Engineer: The target is a DUF3224 domain-containing protein from Actinomycetes: MTTHATGTFAFANWDESTVGEAGDGLKLARATVTNSFSGTLEAERTTCEYAITYFTDKTGVCAGYELVTGTLGGRTGSFVFVQHGAFGEDGKIHCSLEVVPGSGTGELAGLTGKGGFVAMTGQSTTPYSFEYDLG

The starting minibinder is: SLLAELRRFRDRFGPVEADSPEEMLRLAEALEELAREMDGEASENLREAAERVRRGAREGRSLRVEFFPARDGQPVVRRIRELN

Computed backbone of the complex, before any changes:
Amino acid sequence: MTTHATGTFAFANWDESTVGEAGDGLKLARATVTNSFSGTLEAERTTCEYAITYFTDKTGVCAGYELVTGTLGGRTGSFVFVQHGAFGEDGKIHCSLEVVPGSGTGELAGLTGKGGFVAMTGQSTTPYSFEYDLG
Amino acid sequence: SLLAELRRFRDRFGPVEADSPEEMLRLAEALEELAREMDGEASENLREAAERVRRGAREGRSLRVEFFPARDGQPVVRRIRELN
């Protein structure tokens, strides 16, 4: 049975550093960030990391993993999101979320799910949504 | 006045860049001073940001620090990025 999850998350502690540069603005970066989720997913201070490719100073793509410990729809446990995102000059970051199959623990054992979010540059909170299933 | 300073700081939410060792030290000191004027999570946030800036200074890095308003309007740092 697939269940809708919705809410918001707030990011903090985004720490980004350059891993390598090539000419003409092509750059590889890494970032770590903590997120706090409210709504159907309730979790504080997640652990999230991204690898980021900048095509220019304002455009690029990213991929990352986020370890979440908390409560989803009243069930307590941990799991990992894998994420893929893209950003451009419009200030939007379009990101997919998918539960890494097999990562769920506790009452979240067997969790699967997919969804995403669109973050806006300069805003600290972001609405999210995903569909999930517990087996 | 303190209120006037907070309003100016709030009106300037967004990036603050420190692109020299002297600027990095001044930024860390400003964050520590601002943290002493706050309470709760905002104070802790600003102290943690200052430590990250001081660590960056010791490593020879230059940083862009981004301020956002907390729910109560107090400034918090939510993003730190290395300058090119």

Analyst: All structures and outcomes here are computed predictions, not laboratory measurements.

Engineer: The binder's Ile80, in strand 3, forms backbone hydrogen bonds with target Trp14 and Glu16. Is p.Ile80Lys harmful or helpful?

Analyst: Harmful, the predictions suggest, and no reliable pose emerges. Lysine probably brings a charge into surroundings that suit a nonpolar side chain.

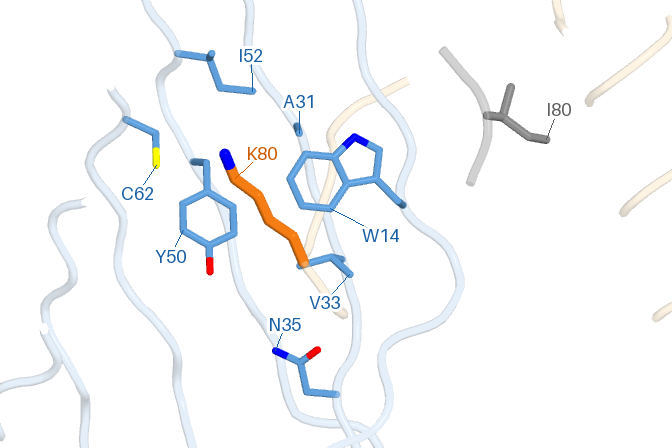
Binder p.Ile80Lys overlaid on the parent's pose, with the old side chain gray, the new one orange, and target residues including Trp14, Val33 and Ile52 blue. Here and below, any dashes link polar atoms that lie close in one sampled model; the discussion ignores those that don't recur across predictions.

Engineer: In the same strand, Arg78 rests against target Phe11, hydrogen-bonds to its backbone, and pairs backbones with Asn13 and Trp14. Predict the outcome of p.Arg78Gln on complex formation.

Analyst: It is predicted to be disfavoured, with the binder's placement uncertain. Glutamine may be too short to reproduce arginine's contacts.

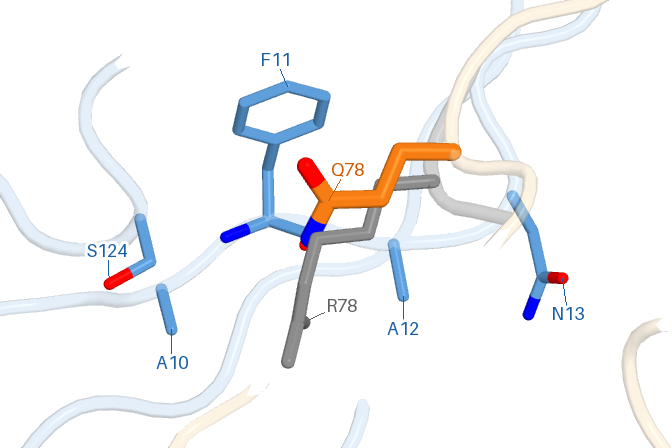
Binder p.Arg78Gln beside target Phe11, Asn13 and Ser124.

Engineer: Arg61, in a binder loop, only grazes target Asp15, Glu16 and Ser17. Does p.Arg61Tyr do anything to binding at all?

Analyst: Yes, it weakens predicted binding and leaves no dependable pose. Such marginal contacts don't explain why.

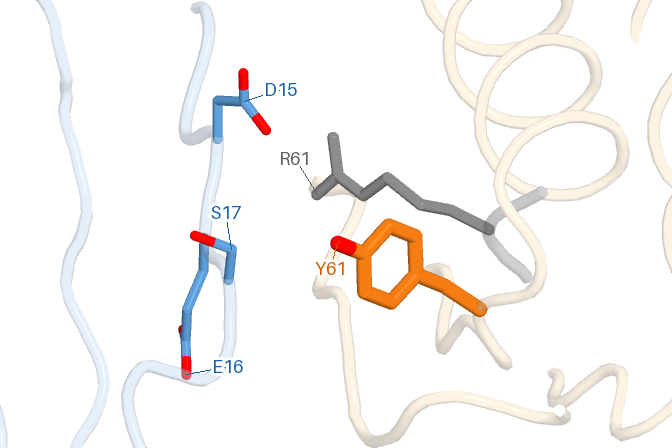
Binder p.Arg61Tyr near target Asp15, Glu16 and Ser17.

Engineer: At that same peripheral arginine, is p.Arg61Lys harmful or helpful?

Analyst: Very helpful, by prediction, and this variant becomes the parent sequence. Lys61 makes no lasting target contact. Binder Glu82 gains a backbone hydrogen bond to target Lys27, while binder Arg52 loses its bond to the backbone of target Trp14. The benefit may be indirect, since these shifts hardly explain its size.

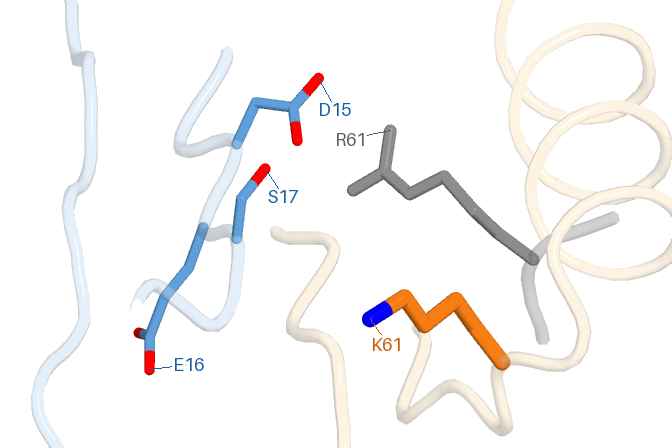
Binder p.Arg61Lys near target Asp15, Glu16 and Ser17.

Engineer: Binder Glu82, in strand 3, pairs backbones with target Glu16, lies against Ser17, and hydrogen-bonds to Lys27 and the Thr18 backbone. What does p.Glu82Trp mean for complex formation?

Analyst: It is predicted to be strongly disfavoured. Tryptophan keeps the contacts with target Glu16 and Ser17 and adds a hydrogen bond to Asp15, but loses those to Thr18 and Lys27. The bulky ring probably fits this polar site poorly.

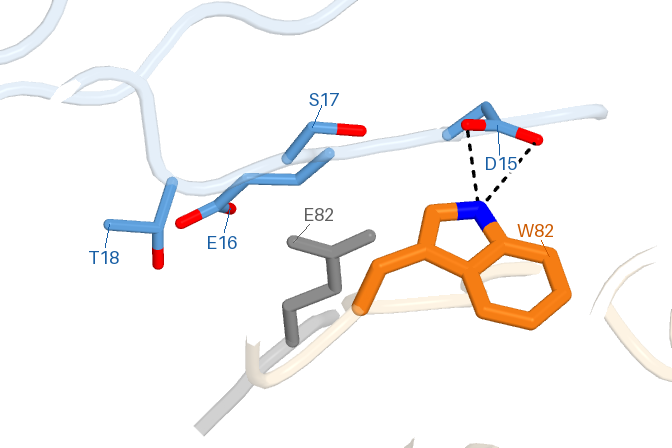
Binder p.Glu82Trp beside target Asp15, Glu16, Ser17 and Thr18.

Engineer: Does reversing that glutamate's charge with p.Glu82Arg affect binding?

Analyst: Yes, predicted binding weakens sharply, with no trustworthy pose. Arginine donates hydrogen bonds, so it presumably cannot replace glutamate as an acceptor.

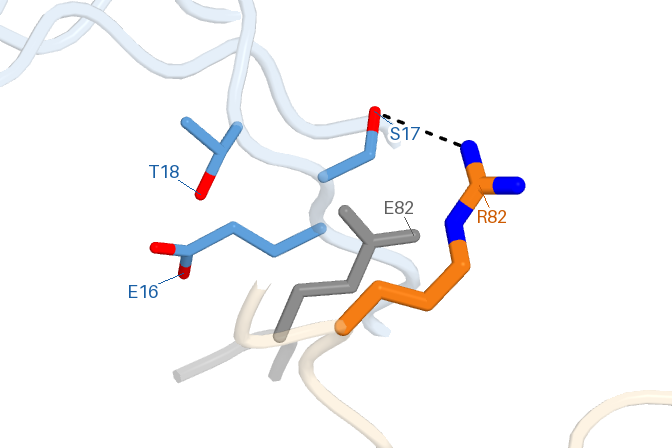
Binder p.Glu82Arg beside target Glu16, Ser17 and Thr18.

Engineer: And is p.Glu82Phe harmful or helpful there?

Analyst: Very harmful, according to the prediction. Phenylalanine retains only the backbone pairing with target Glu16. Its ring cannot make glutamate's hydrogen bonds, and a new salt bridge from binder Arg81 to target Glu16 apparently doesn't compensate.

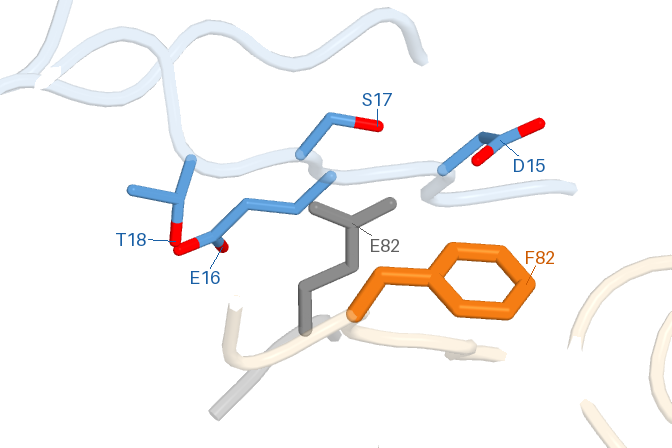
Binder p.Glu82Phe beside target Asp15, Glu16, Ser17 and Thr18.

Engineer: The binder's Arg81, also in strand 3, leans on target Glu16. Predict how p.Arg81Lys affects complex formation.

Analyst: It is expected to be strongly disfavoured, and the binder cannot be placed reliably. The charge is unchanged, and that contact offers no clear explanation.

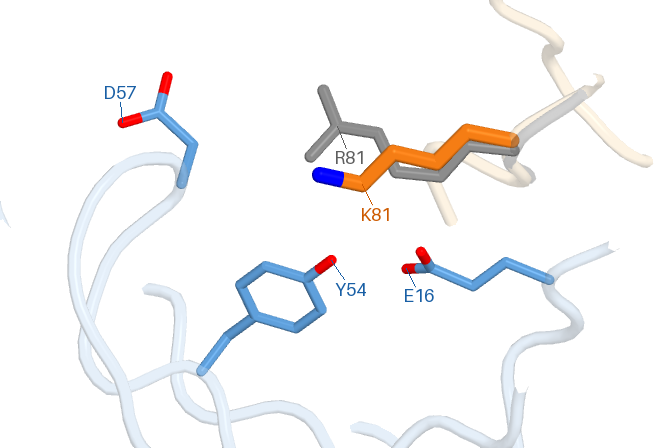
Binder p.Arg81Lys overlaid on the parent's pose, near target Glu16, Tyr54 and Asp57.

Engineer: Leu83, in the binder's tail, just brushes target Lys27. Does p.Leu83Arg do anything to binding?

Analyst: Yes, it greatly weakens modelled binding. Arg83 finds no stable contact, and binder Glu82 loses its backbone hydrogen bond to target Lys27. Repulsion between the positive charges may displace the tail.

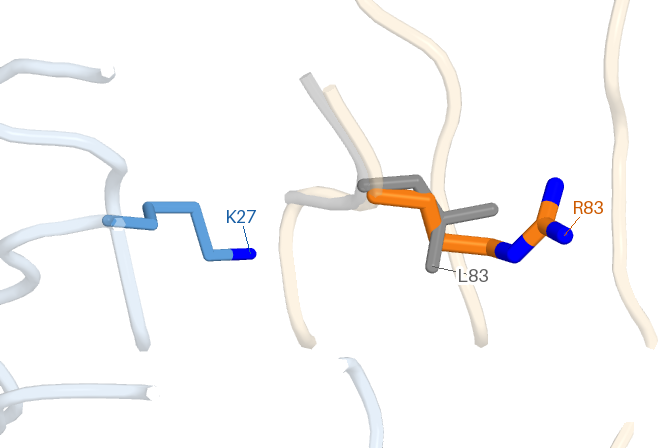
Binder p.Leu83Arg near target Lys27.

Engineer: Binder Phe68, in strand 2, sits against target Phe11 and the loop residues Gly122, Gln123 and Ser124. Is p.Phe68Trp harmful or helpful?

Analyst: Helpful, as predicted here, so it joins Lys61 in the parent sequence. Trp68 keeps the loop contacts, and its broader ring may cover that surface better, although both it and binder Arg79 lose touch with target Phe11. Arg79 gains a salt bridge to target Glu16, and binder Arg52 a hydrogen bond to target Ser17.

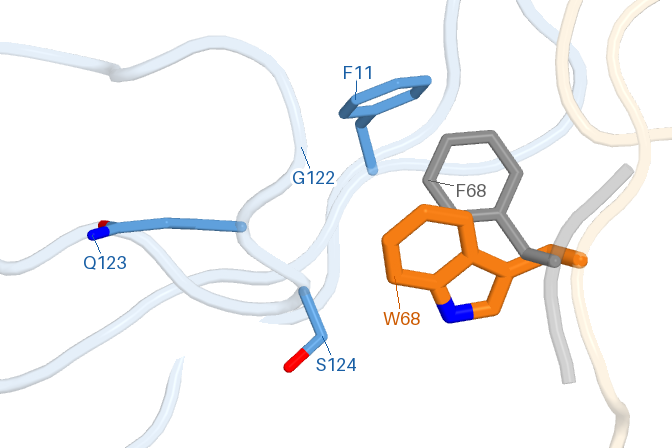
Binder p.Phe68Trp beside target Phe11, Gly122, Gln123 and Ser124.

Engineer: Binder Leu83 now lightly touches target Thr18 and Lys27. What is the outlook for complex formation with p.Leu83Asp?

Analyst: It is predicted to be strongly disfavoured, without a credible pose. Both charges fare badly here, so leucine's nonpolar character may matter more than charge pairing.

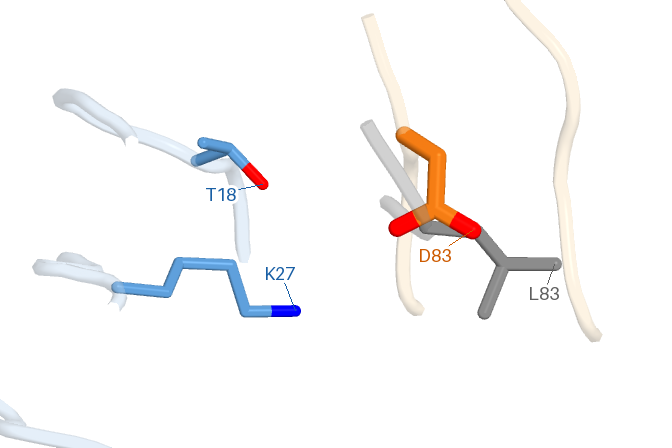
Binder p.Leu83Asp near target Thr18 and Lys27.

Engineer: Binder Glu82 still contacts target Glu16, Ser17 and the Thr18 backbone. Does p.Glu82Thr change binding at all?

Analyst: Yes, computed binding is much weaker and the pose unresolved. Threonine can hydrogen-bond, but probably lacks the necessary reach or charge.

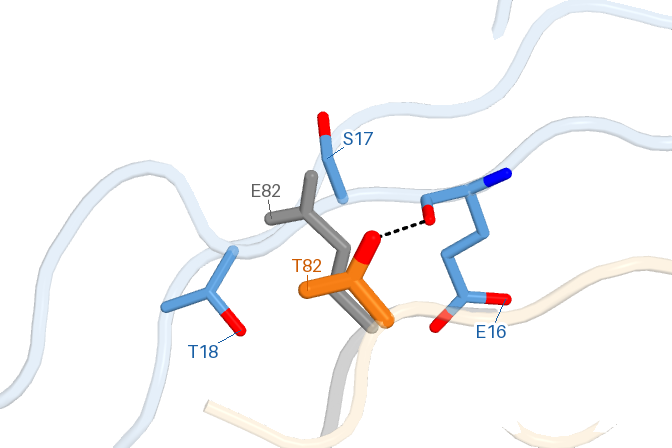
Binder p.Glu82Thr beside target Glu16, Ser17 and Thr18.

Engineer: Back at binder Arg81, against target Glu16, is p.Arg81Val harmful or helpful?

Analyst: Neither, apparently: predicted binding is about the same, and the parent sequence keeps arginine. Valine also rests on target Glu16 and generally suits strands, so positive charge seems dispensable here.

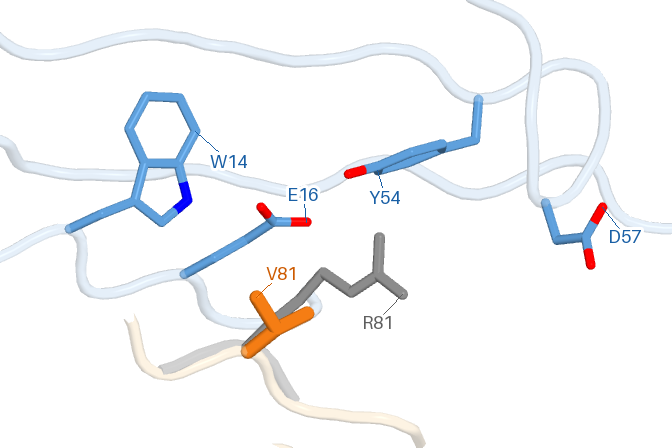
Binder p.Arg81Val near target Trp14, Glu16, Tyr54 and Asp57.

Engineer: Predict complex formation with p.Glu82Leu, which replaces the glutamate bonded to target Thr18.

Analyst: It is expected to be strongly disfavoured, with no convincing placement. The likely reason is that leucine's side chain cannot hydrogen-bond.

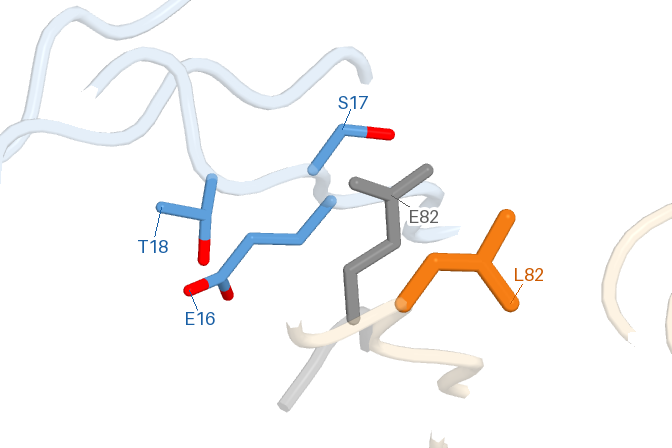
Binder p.Glu82Leu beside target Glu16, Ser17 and Thr18.

Engineer: Does p.Glu82Asp, which shortens that side chain but keeps its charge, do anything to binding?

Analyst: Yes, it is predicted to weaken it greatly, and the pose is uncertain. Negative charge alone seems insufficient.

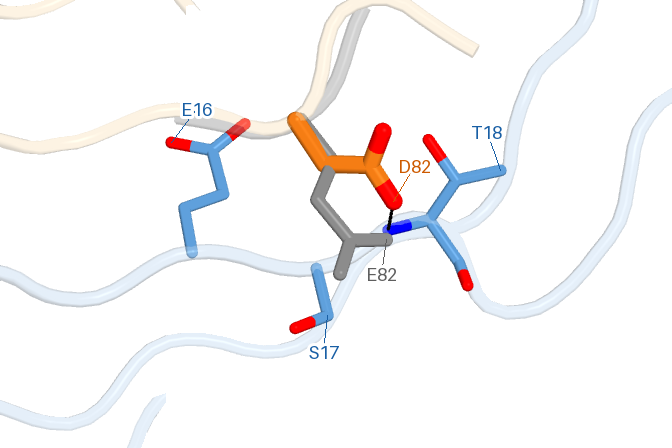
Binder p.Glu82Asp beside target Glu16, Ser17 and Thr18.

Engineer: Phe13, in a binder loop, has no persistent target contact. Is p.Phe13Pro harmful or helpful?

Analyst: Helpful, the predictions suggest, and it enters the parent sequence. Proline makes no persistent contact either, so the interface doesn't explain the gain. Its ring might stiffen the loop.

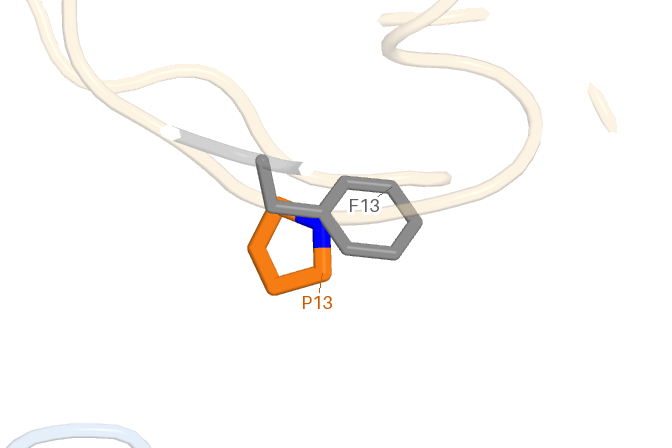
Binder p.Phe13Pro, with no target residue close enough to draw.

Engineer: Binder Arg78 now hydrogen-bonds to the backbones of target Phe11, Gln123 and Ser124, rests on Phe11, and pairs with Asn13 and Trp14. Predict the effect of p.Arg78Met on complex formation.

Analyst: It is predicted to be strongly disfavoured. Methionine keeps only the backbone pairing with target Trp14, though binder Trp68 gains contact with target Phe11. Arginine's guanidinium group probably ties the target's strand and loop to the binder through hydrogen bonds that methionine cannot donate.

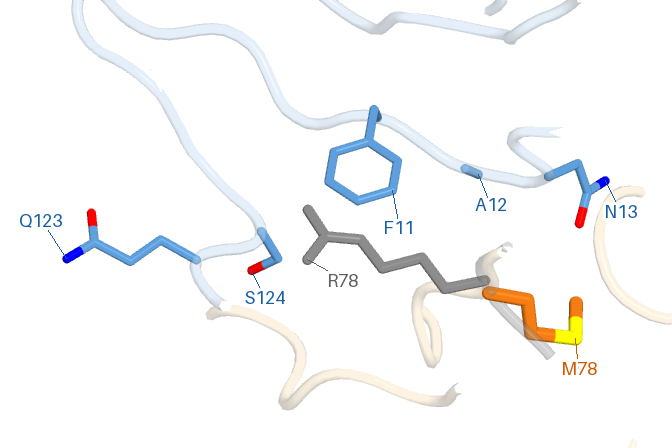
Binder p.Arg78Met beside target Phe11, Asn13, Gln123 and Ser124.

Engineer: With Pro13 in the binder, Glu82 still meets target Glu16, Ser17 and Thr18. Does p.Glu82Asp affect binding in this background?

Analyst: Yes, predicted binding again falls steeply. Aspartate keeps those contacts, but binder Arg79 loses its salt bridge to target Glu16, and binder Asn84 its backbone hydrogen bond to target Thr18. Reaching the same partners with a shorter side chain may pull its neighbours out of position.

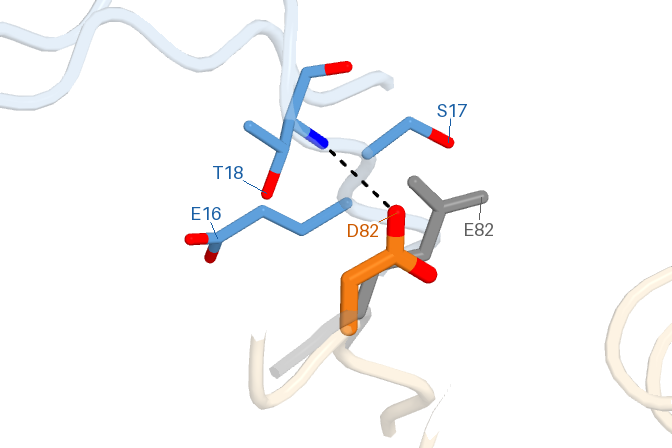
Binder p.Glu82Asp in the Pro13 background, beside target Glu16, Ser17 and Thr18.

Engineer: Which variant ranks highest overall?

Analyst: The one combining p.Phe13Pro, p.Arg61Lys and p.Phe68Trp. It has a confidently modelled interface and is predicted to bind far better than the start.

Its sequence is: SLLAELRRFRDRPGPVEADSPEEMLRLAEALEELAREMDGEASENLREAAERVRRGAREGKSLRVEFWPARDGQPVVRRIRELN

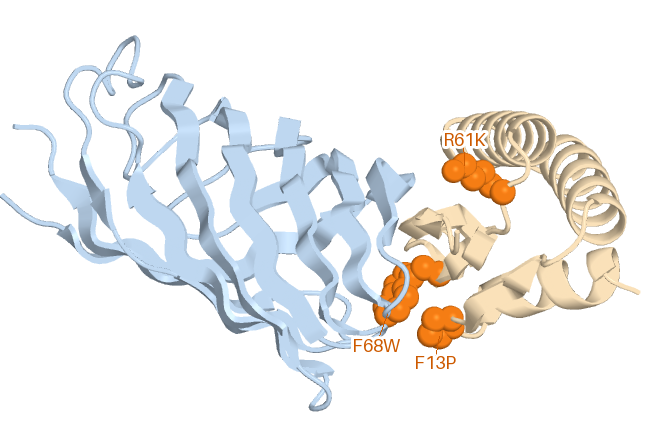
The whole final complex, with the target pale blue, the binder pale orange, and side chains that differ from the start as orange spheres.

Engineer: What does this target want from a binder?

Analyst: The predictions favour a strand that pairs with the backbone of target Asn13, Trp14 and Glu16 through binder positions 78, 80 and 82. They prefer arginine at 78 to donate hydrogen bonds, nonpolar isoleucine over lysine at 80, and glutamate's length and charge at 82.

Around that strand, they favour tryptophan at 68 against the target's Gly122 to Ser124 loop. Binder Arg52 and Arg79 add salt bridges to target Asp15 and Glu16 respectively, though no variant tests them. Lysine at 61 and proline at 13 seem to help indirectly, and 81 accepts arginine or valine.

The predictions argue against replacing the binder's Arg78 or Glu82, and against lysine at 80 or 81, tyrosine at 61, or either charge in place of Leu83.